Engineer: An arginine, salt-bridged to the binder's aspartates, marks this site on a CYTH domain-containing protein from Bacillaceae. The binder is a helical minibinder of 94 residues.

Target: MAKEIEYEAKSMLSEAAYRQLTEKFGTKAEKQQNDYYDTADFTLKSAGAALRVRRKKGSSVFTLKAPANGGLLETHQPLTKSDEQLLLSGALPEGEVQSAIKELIGTIPTIRHFGSLTTYRMEVPYKGGVLCLDHSVYAGTEDYEIEYEGQSLEHAESILTQLLAEADVPFVPAKNKVARFYEQATP

Starting binder: MSESERERRERLEAFFDAAIELAMRLQSGDPELARELVEEIQRHRPQLTARQRRLADQLGALLDAVEAGAPEEELAMMLAMIWDDDDRDERRRR

Predicted complex (target, then binder):
């Protein structure tokens, strides 16, 4: 399996900067909602795995991400409406995700929703790369960030730095979204 | 890039992928060993891909939260976020 080198630069934004930049690029943000599931005892987390339903543009895709076979593995399964009703009752719908969970932990467990992340993402092709403006809402908090994926680290950093400077927006290095939340919520 | 150089690069990438996988499996049951492994991975940072560097940084943050006594639900959400960030744009990485 081929591995790709990814070059990105990113910065936190204030709400005002986010509004300024989204107005400048003037395109529609797409809503993406991720609903996360695990057992009551967090058995999937203990095995290093994450389970979610990603909802966007009217579709729902069930995804298990797990360490497996000497790598990091994703298993994807589109959900029907009846599958979603099974999830509401705590049951795993039949399919490749259910099979992968059984292989991972030896049983087919009851699961529950434990948290959601909603992201409103504006994607814009820009100067040979892709600019992403994100507004994320989760766990009673929200934040804003800009990312630029370029053809090299130098390209990505240069383009993002130039864009923010031209917009009179400070460059604020971004940490992982959950780490930022945790840092703000504890001493 | 020569075939020999490409082969060495591929072996190094596979080695660090396996090390990251092991750290992910250890983070719940043996966070001290997971921390040691992540620190060893980070000592080889110039040889890591951008994805591997991001994963190592995120694992470090998760282990910081473990050491701070974060609730299980928060830790599970952080793990889920690590996986979400890893495939933020599936189209661009596939």
């Amino acid at each position: 399996m081929a591995k790709e080198i990814e070059y990105e630069a990113k910065s936190m934004l204030s709400e005002a900067a986010y509004r300024q930049l989204t107005e400048k690029f003037g395109t529609k943000a797409e809503k993406q909602q991720n609903d996360y599931y695990d057992t009551a005892d967090f058995t999937l987390k203990s095995a290093g795995a994450a389970l979610r339903v990603r909802r966007k543009k009217g579709s729902s895709v069930f995804t298990l991400k797990a360490p497996a076979n000497g790598g990091l593995l994703e298993t994807h399964q589109p959900l029907t409406k009846s599958d979603e009703q099974l999830l509401l009752s705590g049951a795993l719908p039949e399919g490749e995700v259910q099979s992968a969970i059984k292989e991972l932990i030896g049983t087919i467990p009851t699961i529950r929703h434990f948290g959601s992340l909603t992201t409103y993402r504006m994607e814009v092709p820009y100067k040979g790369g892709v600019l992403c403006l994100d507004h994320s809402v989760y766990a009673g908090t929200e934040d804003y960030e800009i990312e630029y994926e370029g053809q090299s680290l130098e390209h990505a950093e240069s383009i993002l730095t130039q864009l923010l400077a031209e917009a009179d927006v400070p460059f604020v290095p971004a940490k992982n979204k959950v780490a930022r939340f945790y840092e703000q919520a504890t001493p | 890039m020569s075939e020999s150089e490409r082969e060495r690069r591929e072996r190094l990438e596979a080695f660090f992928d396996a090390a990251i996988e092991l750290a992910m499996r250890l983070q719940s049951g043996d966070p001290e060993l997971a921390r040691e492994l992540v620190e060893e991975i980070q000592r080889h940072r110039p040889q890591l891909t951008a994805r591997q560097r991001r994963l190592a940084d995120q694992l470090g943050a998760l282990l910081d939260a473990v050491e701070a006594g974060a609730p299980e639900e928060e830790l599970a959400m952080m793990l889920a976020m690590i996986w979400d960030d890893d495939d933020r744009d599936e189209r661009r990485r596939r």

Analyst: All the structures here are models, and the effects on binding are computed from them, not measured. Each step is compared with the reference, the best design so far.

Engineer: Does R54E+A68Q make this a better or a worse binder?

Analyst: A far worse one, by prediction. Both replacements are in binder helix 3, where R54 forms a salt bridge with target E6 and A68 only grazes target Y182. The variant has no reliable placement. A glutamate facing E6 would plausibly repel it, but the replacements are not tested separately. The starting design remains the reference.

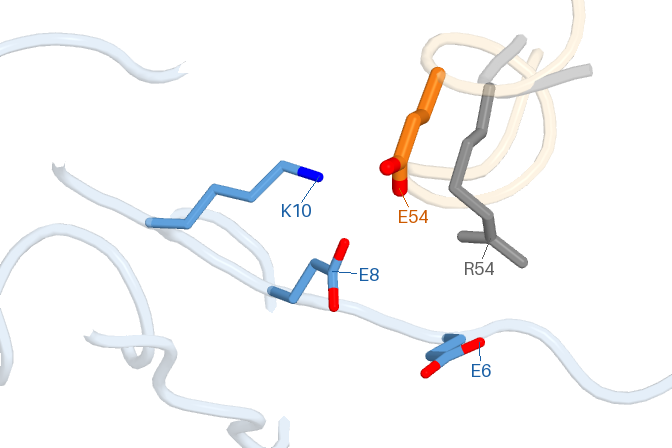
R54E laid onto the earlier pose, with the old side chain gray, the new one orange, and target E6, E8 and K10 blue. The close-ups each come from a single predicted structure, whose polar contacts are dashed; the text counts only contacts that most of the models share.

Engineer: Is W83L+D84A a gain or a loss for binding?

Analyst: A large predicted loss, so it is dropped. In binder helix 4, W83 lies against target A50, K65, A66, P67 and L72 and hydrogen-bonds to the backbone of G48. Binder D84 pairs with target R52 and R54. Leucine has no broad ring and alanine no charge, and either loss could explain why no dependable pose emerges.

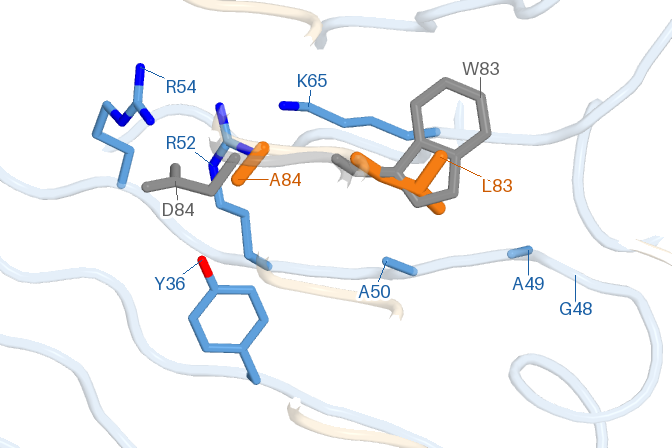
W83L+D84A laid onto the earlier pose, near target G48, A50, R52, R54 and K65.

Engineer: Does E21N+E74D lose affinity for the target?

Analyst: Yes, predicted affinity falls steeply, and the reference stands. Binder E21, in helix 1, hydrogen-bonds to the target backbone at G70 and G71, while binder E74, in helix 4, rests on target F181 and Y182. Both new side chains are shorter and may fail to reach, though the variant's placement is too uncertain to tell.

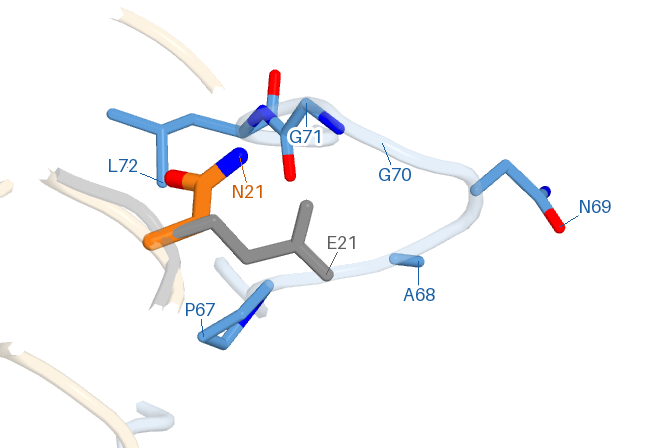
E21N laid onto the earlier pose, beside target residues P67 through L72.

Engineer: What does D87F+R94M do to binding?

Analyst: It greatly weakens modelled binding and is not kept. Binder D87, in helix 4, forms a salt bridge with target R52 but also sits near the like-charged target E74. Binder R94, at the chain's end, just brushes target E4. No convincing pose remains. Phenylalanine may be poorly suited to this charged patch, although its effect is not isolated.

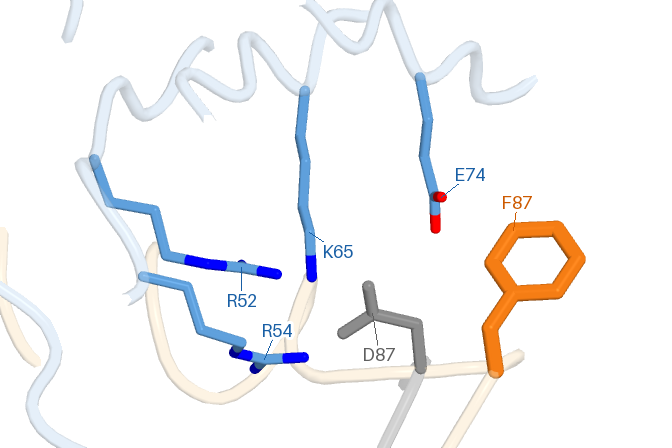
D87F laid onto the earlier pose, among target R52, R54, K65 and E74.

Engineer: Rate A80I: helps, hurts, or neutral?

Analyst: It helps, in the prediction. Binder A80, in helix 4, contacts target Y36, and isoleucine keeps that contact while reaching target A50. The larger hydrophobic side chain probably fills space that alanine leaves open. Elsewhere, binder R54 gains a salt bridge with target E8, while some packing is lost, including binder W83 against target P67. This variant becomes the reference.

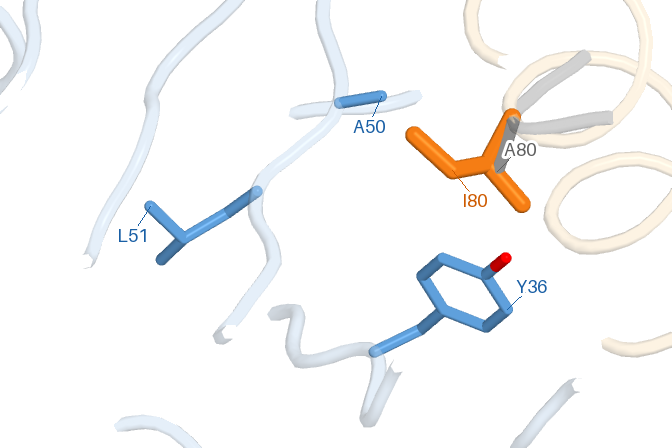
A80I beside target Y36, A50 and L51.

Engineer: Does I80M+W83F reduce the binder's affinity?

Analyst: Yes, computed affinity drops sharply, so the reference is unchanged. These helix 4 neighbours both lean on target A50, with binder I80 also meeting target Y36, and binder W83 meeting target K65 and L72. The variant cannot be placed with confidence. A flexible methionine and a smaller ring may together loosen that packing.

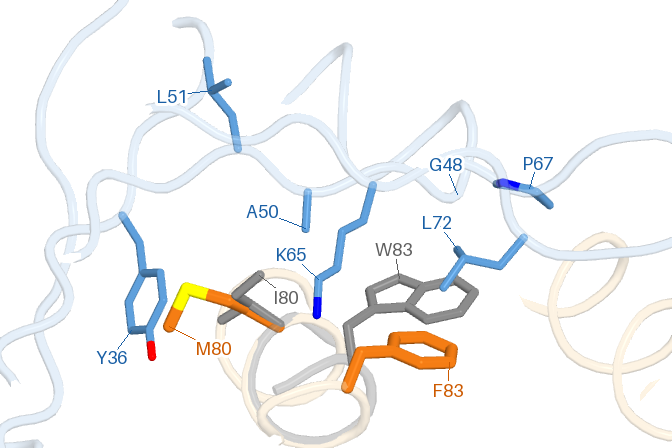
I80M+W83F laid onto the earlier pose, near target Y36, A50, K65 and L72.

Engineer: Does W83F alone make a better or a worse binder?

Analyst: The prediction is a far worse binder, which is set aside. Tryptophan's packing against target A50, K65 and L72 gives way to an unresolved pose. This replacement is damaging even without I80M, so an aromatic ring alone is insufficient. The site seems to need the size or shape of tryptophan's fused rings.

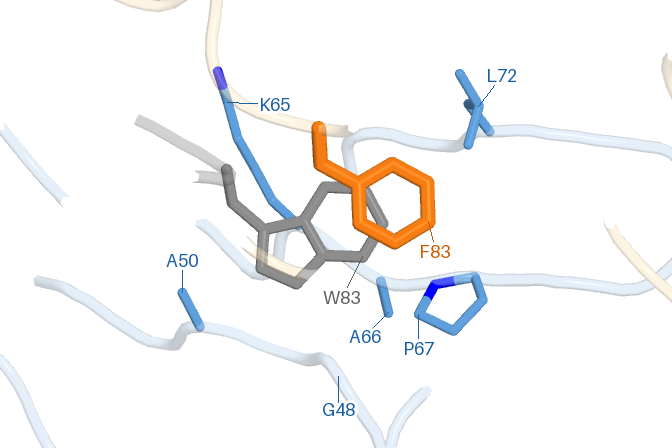
W83F among target G48, A50, K65, A66, P67 and L72.

Engineer: Is M78Y a gain or a loss?

Analyst: Seemingly neither; predicted binding is about the same. At this helix 4 position, methionine and tyrosine both lie against target V178, F181 and Y182, so the ring finds no new partner. Elsewhere there are trades: binder S28 gains a hydrogen bond to target S46, while binder I80 leaves target A50. The reference keeps M78.

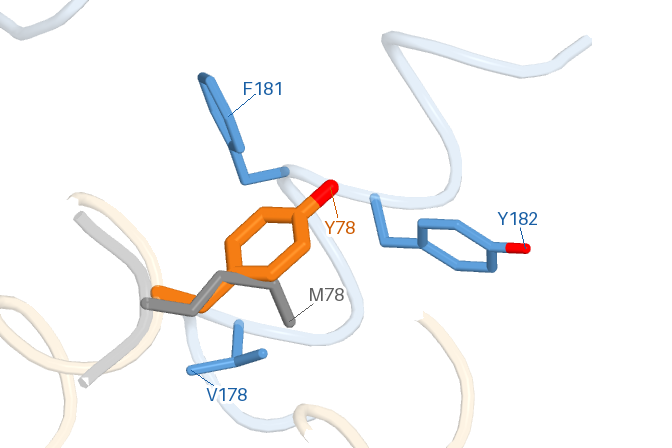
M78Y against target V178, F181 and Y182.

Engineer: Does S28A+L79W lose affinity?

Analyst: No, it gains predicted affinity. Binder L79, in helix 4, contacts target K45 and G48. Tryptophan stays against G48 and adds a hydrogen bond to the backbone of target A49, something leucine's side chain cannot do. In helix 1, binder S28 rests on target S46, whereas alanine only skims that area. The new hydrogen bond is a plausible contributor, but credit belongs to the pair, and both enter the reference.

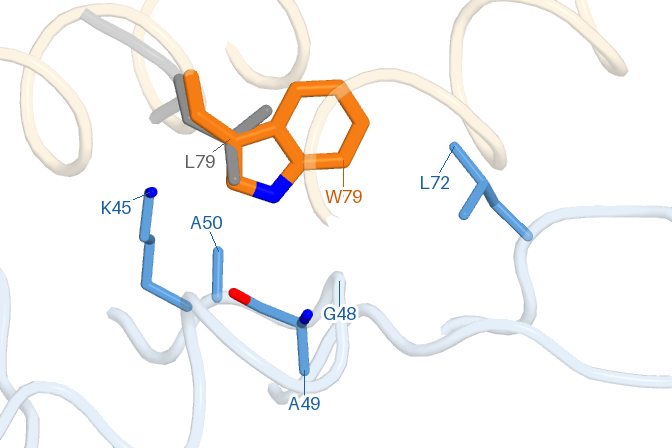
L79W beside target K45, G48, A49, A50 and L72.

Engineer: What does L62W do to binding?

Analyst: It weakens predicted binding, so L62 stays. This leucine in binder helix 3 has no lasting contact with the target, and tryptophan makes only glancing contact with target K45 and V178. Binder I80 even gains packing against target L51, so the contacts do not explain the decline. The bulky ring might disturb the binder's own packing.

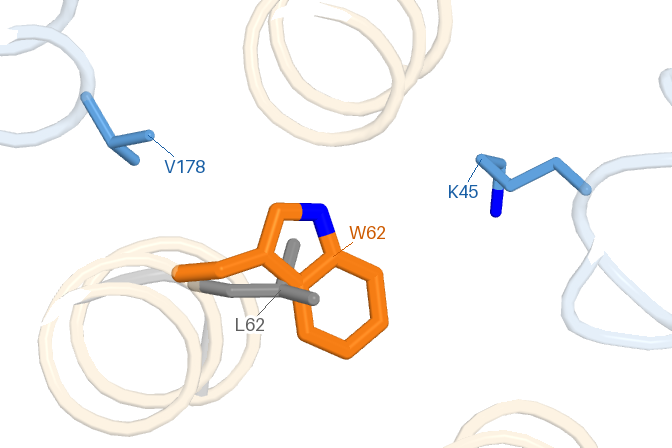
L62W near target K45 and V178.

Engineer: Does E13R+Q58G help, hurt, or make no difference?

Analyst: It is predicted to help. Binder E13, in helix 1, has no stable target partner, whereas arginine forms salt bridges with target E4 and E6. A positive charge should suit that acidic stretch. In helix 3, binder Q58 lies against target N176 and V178, which glycine hardly reaches, while the backbone of binder R54 gains a hydrogen bond to target N176. Charge pairing, a resettled helix or both may be responsible. Both replacements join the reference.

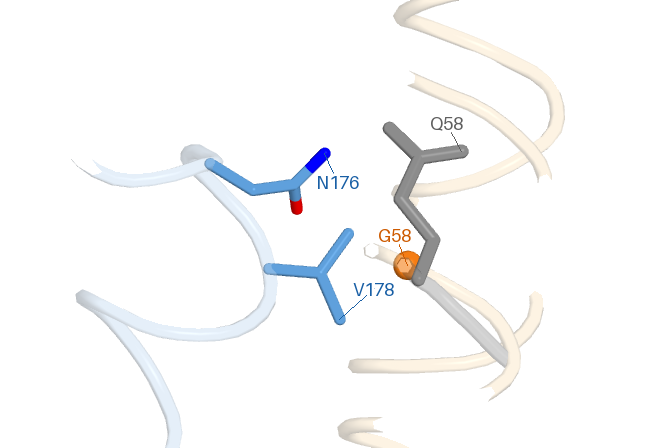
Q58G beside target N176 and V178.

Engineer: Does M78F reduce affinity?

Analyst: Yes, modelled affinity decreases, and M78 is retained. Phenylalanine meets target V178, F181 and Y182 just as methionine does, but the pose shifts. Binder E21 loses its hydrogen bond to the backbone of target L72 and finds that of A68, while binder R25 leaves target G71 and L72. Since tyrosine is tolerated here in an earlier reference, ring bulk alone is a poor explanation, and the local contacts offer no better one.

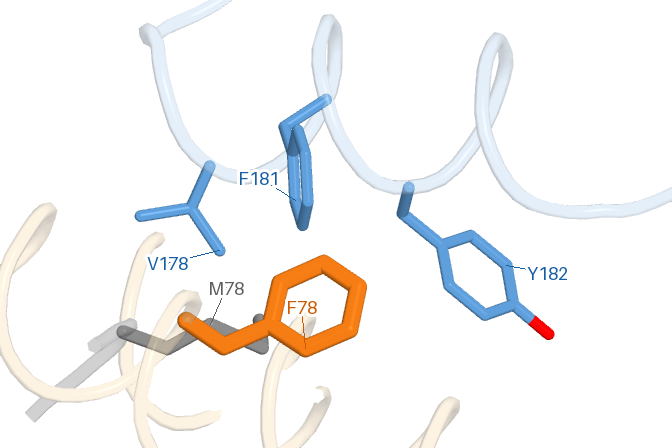
M78F against target V178, F181 and Y182.

Engineer: Is the binder better or worse with M77Y+D84W?

Analyst: Far worse, as computed, and the reference holds. In helix 4, binder M77 nestles against target Y36, F114 and F181, while binder D84 hydrogen-bonds to target Y36 and pairs with R52 and R54. The variant sits differently, with its tyrosine over by target K45 and Y182. Its new tryptophan touches target Y36 and R52, among others, but cannot form salt bridges. Lost charge and added bulk could both matter.

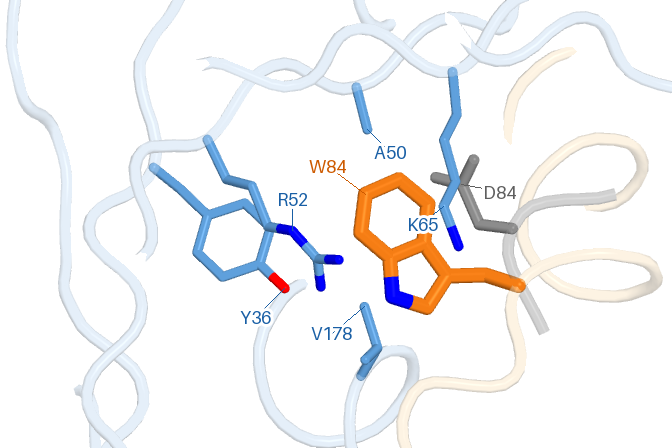
D84W with the old binder laid onto the new pose, near target Y36, A50, R52, K65 and V178.

Engineer: Is D84H+R93E a gain or a loss?

Analyst: A large loss in expected binding, so neither is kept. Histidine gives up aspartate's links to target Y36, R52 and R54 and, in a shifted pose, meets target N176 and V178. Binder R93, at the end of helix 4, only grazes target A2, and glutamate there has no regular partner. Every variant lacking D84 fares much worse, suggesting that the target arginines need a negative partner, though each carries another replacement too.

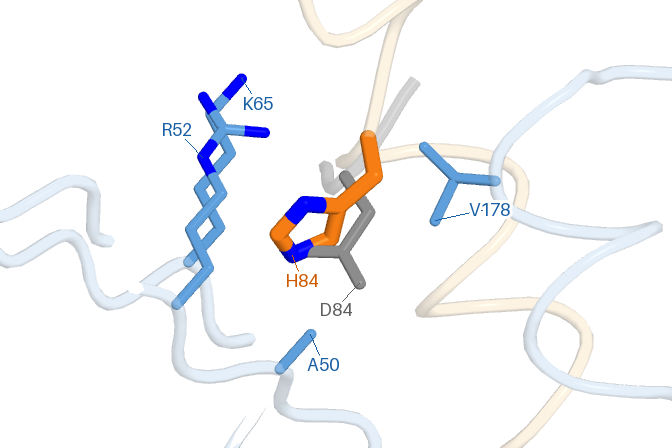
D84H with the old binder laid onto the new pose, near target A50, R52, K65 and V178.

Engineer: Does I80M+W83F lose affinity when made on the current reference?

Analyst: Yes, a great deal of predicted affinity is lost, and the pair is discarded. The binder adopts a different pose. Methionine lacks isoleucine's contacts with target Y36 and R52, lying instead along G48, A49, A50, K65 and L72. Phenylalanine leaves tryptophan's place at target A50 and K65 for G71 and L72. The gains elsewhere apparently cannot compensate.

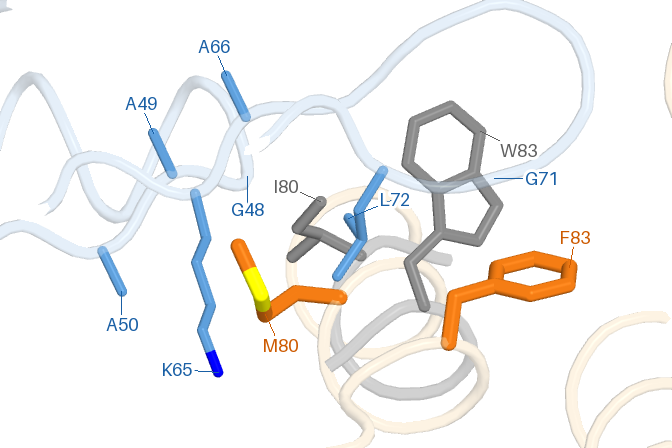
I80M+W83F with the old binder laid onto the new pose, near target G48, A50, K65, G71 and L72.

Engineer: Which design is best overall?

Analyst: The one carrying E13R+S28A+Q58G+L79W+A80I. It is predicted to bind far better than the start, and its interface is modelled with confidence.

Final binder: MSESERERRERLRAFFDAAIELAMRLQAGDPELARELVEEIQRHRPQLTARQRRLADGLGALLDAVEAGAPEEELAMMWIMIWDDDDRDERRRR

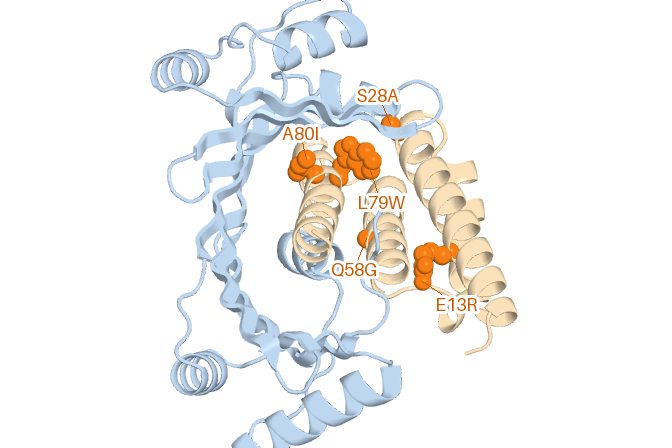
The whole final complex, with the target pale blue, the binder pale orange, and side chains that differ from the start as orange spheres.

Engineer: What does this target want from a binder?

Analyst: The predictions favor an interface built on binder helix 4. The clearest evidence is for isoleucine at 80, against target Y36 and A50, and tryptophan at 83, against target A50 and K65. Paired replacements also support aspartates at binder 84 and 87 facing target R52 and R54, and tryptophan at binder 79 bonding to the target backbone, alongside S28A. Methionine suits binder 78, with tyrosine comparable.

Near the target's acidic E4, E6 and E8, they favor arginines at binder 13 and 54, with R13 assessed only together with G58. Binder E21 appears useful for reaching the target backbone around G71 and L72.

They argue against shrinking binder W83, removing the charges that pair with the target, or placing phenylalanine at binder 78 or tryptophan at 62. In the favored designs, larger side chains come with a definite new contact; bulk alone brings no predicted gain.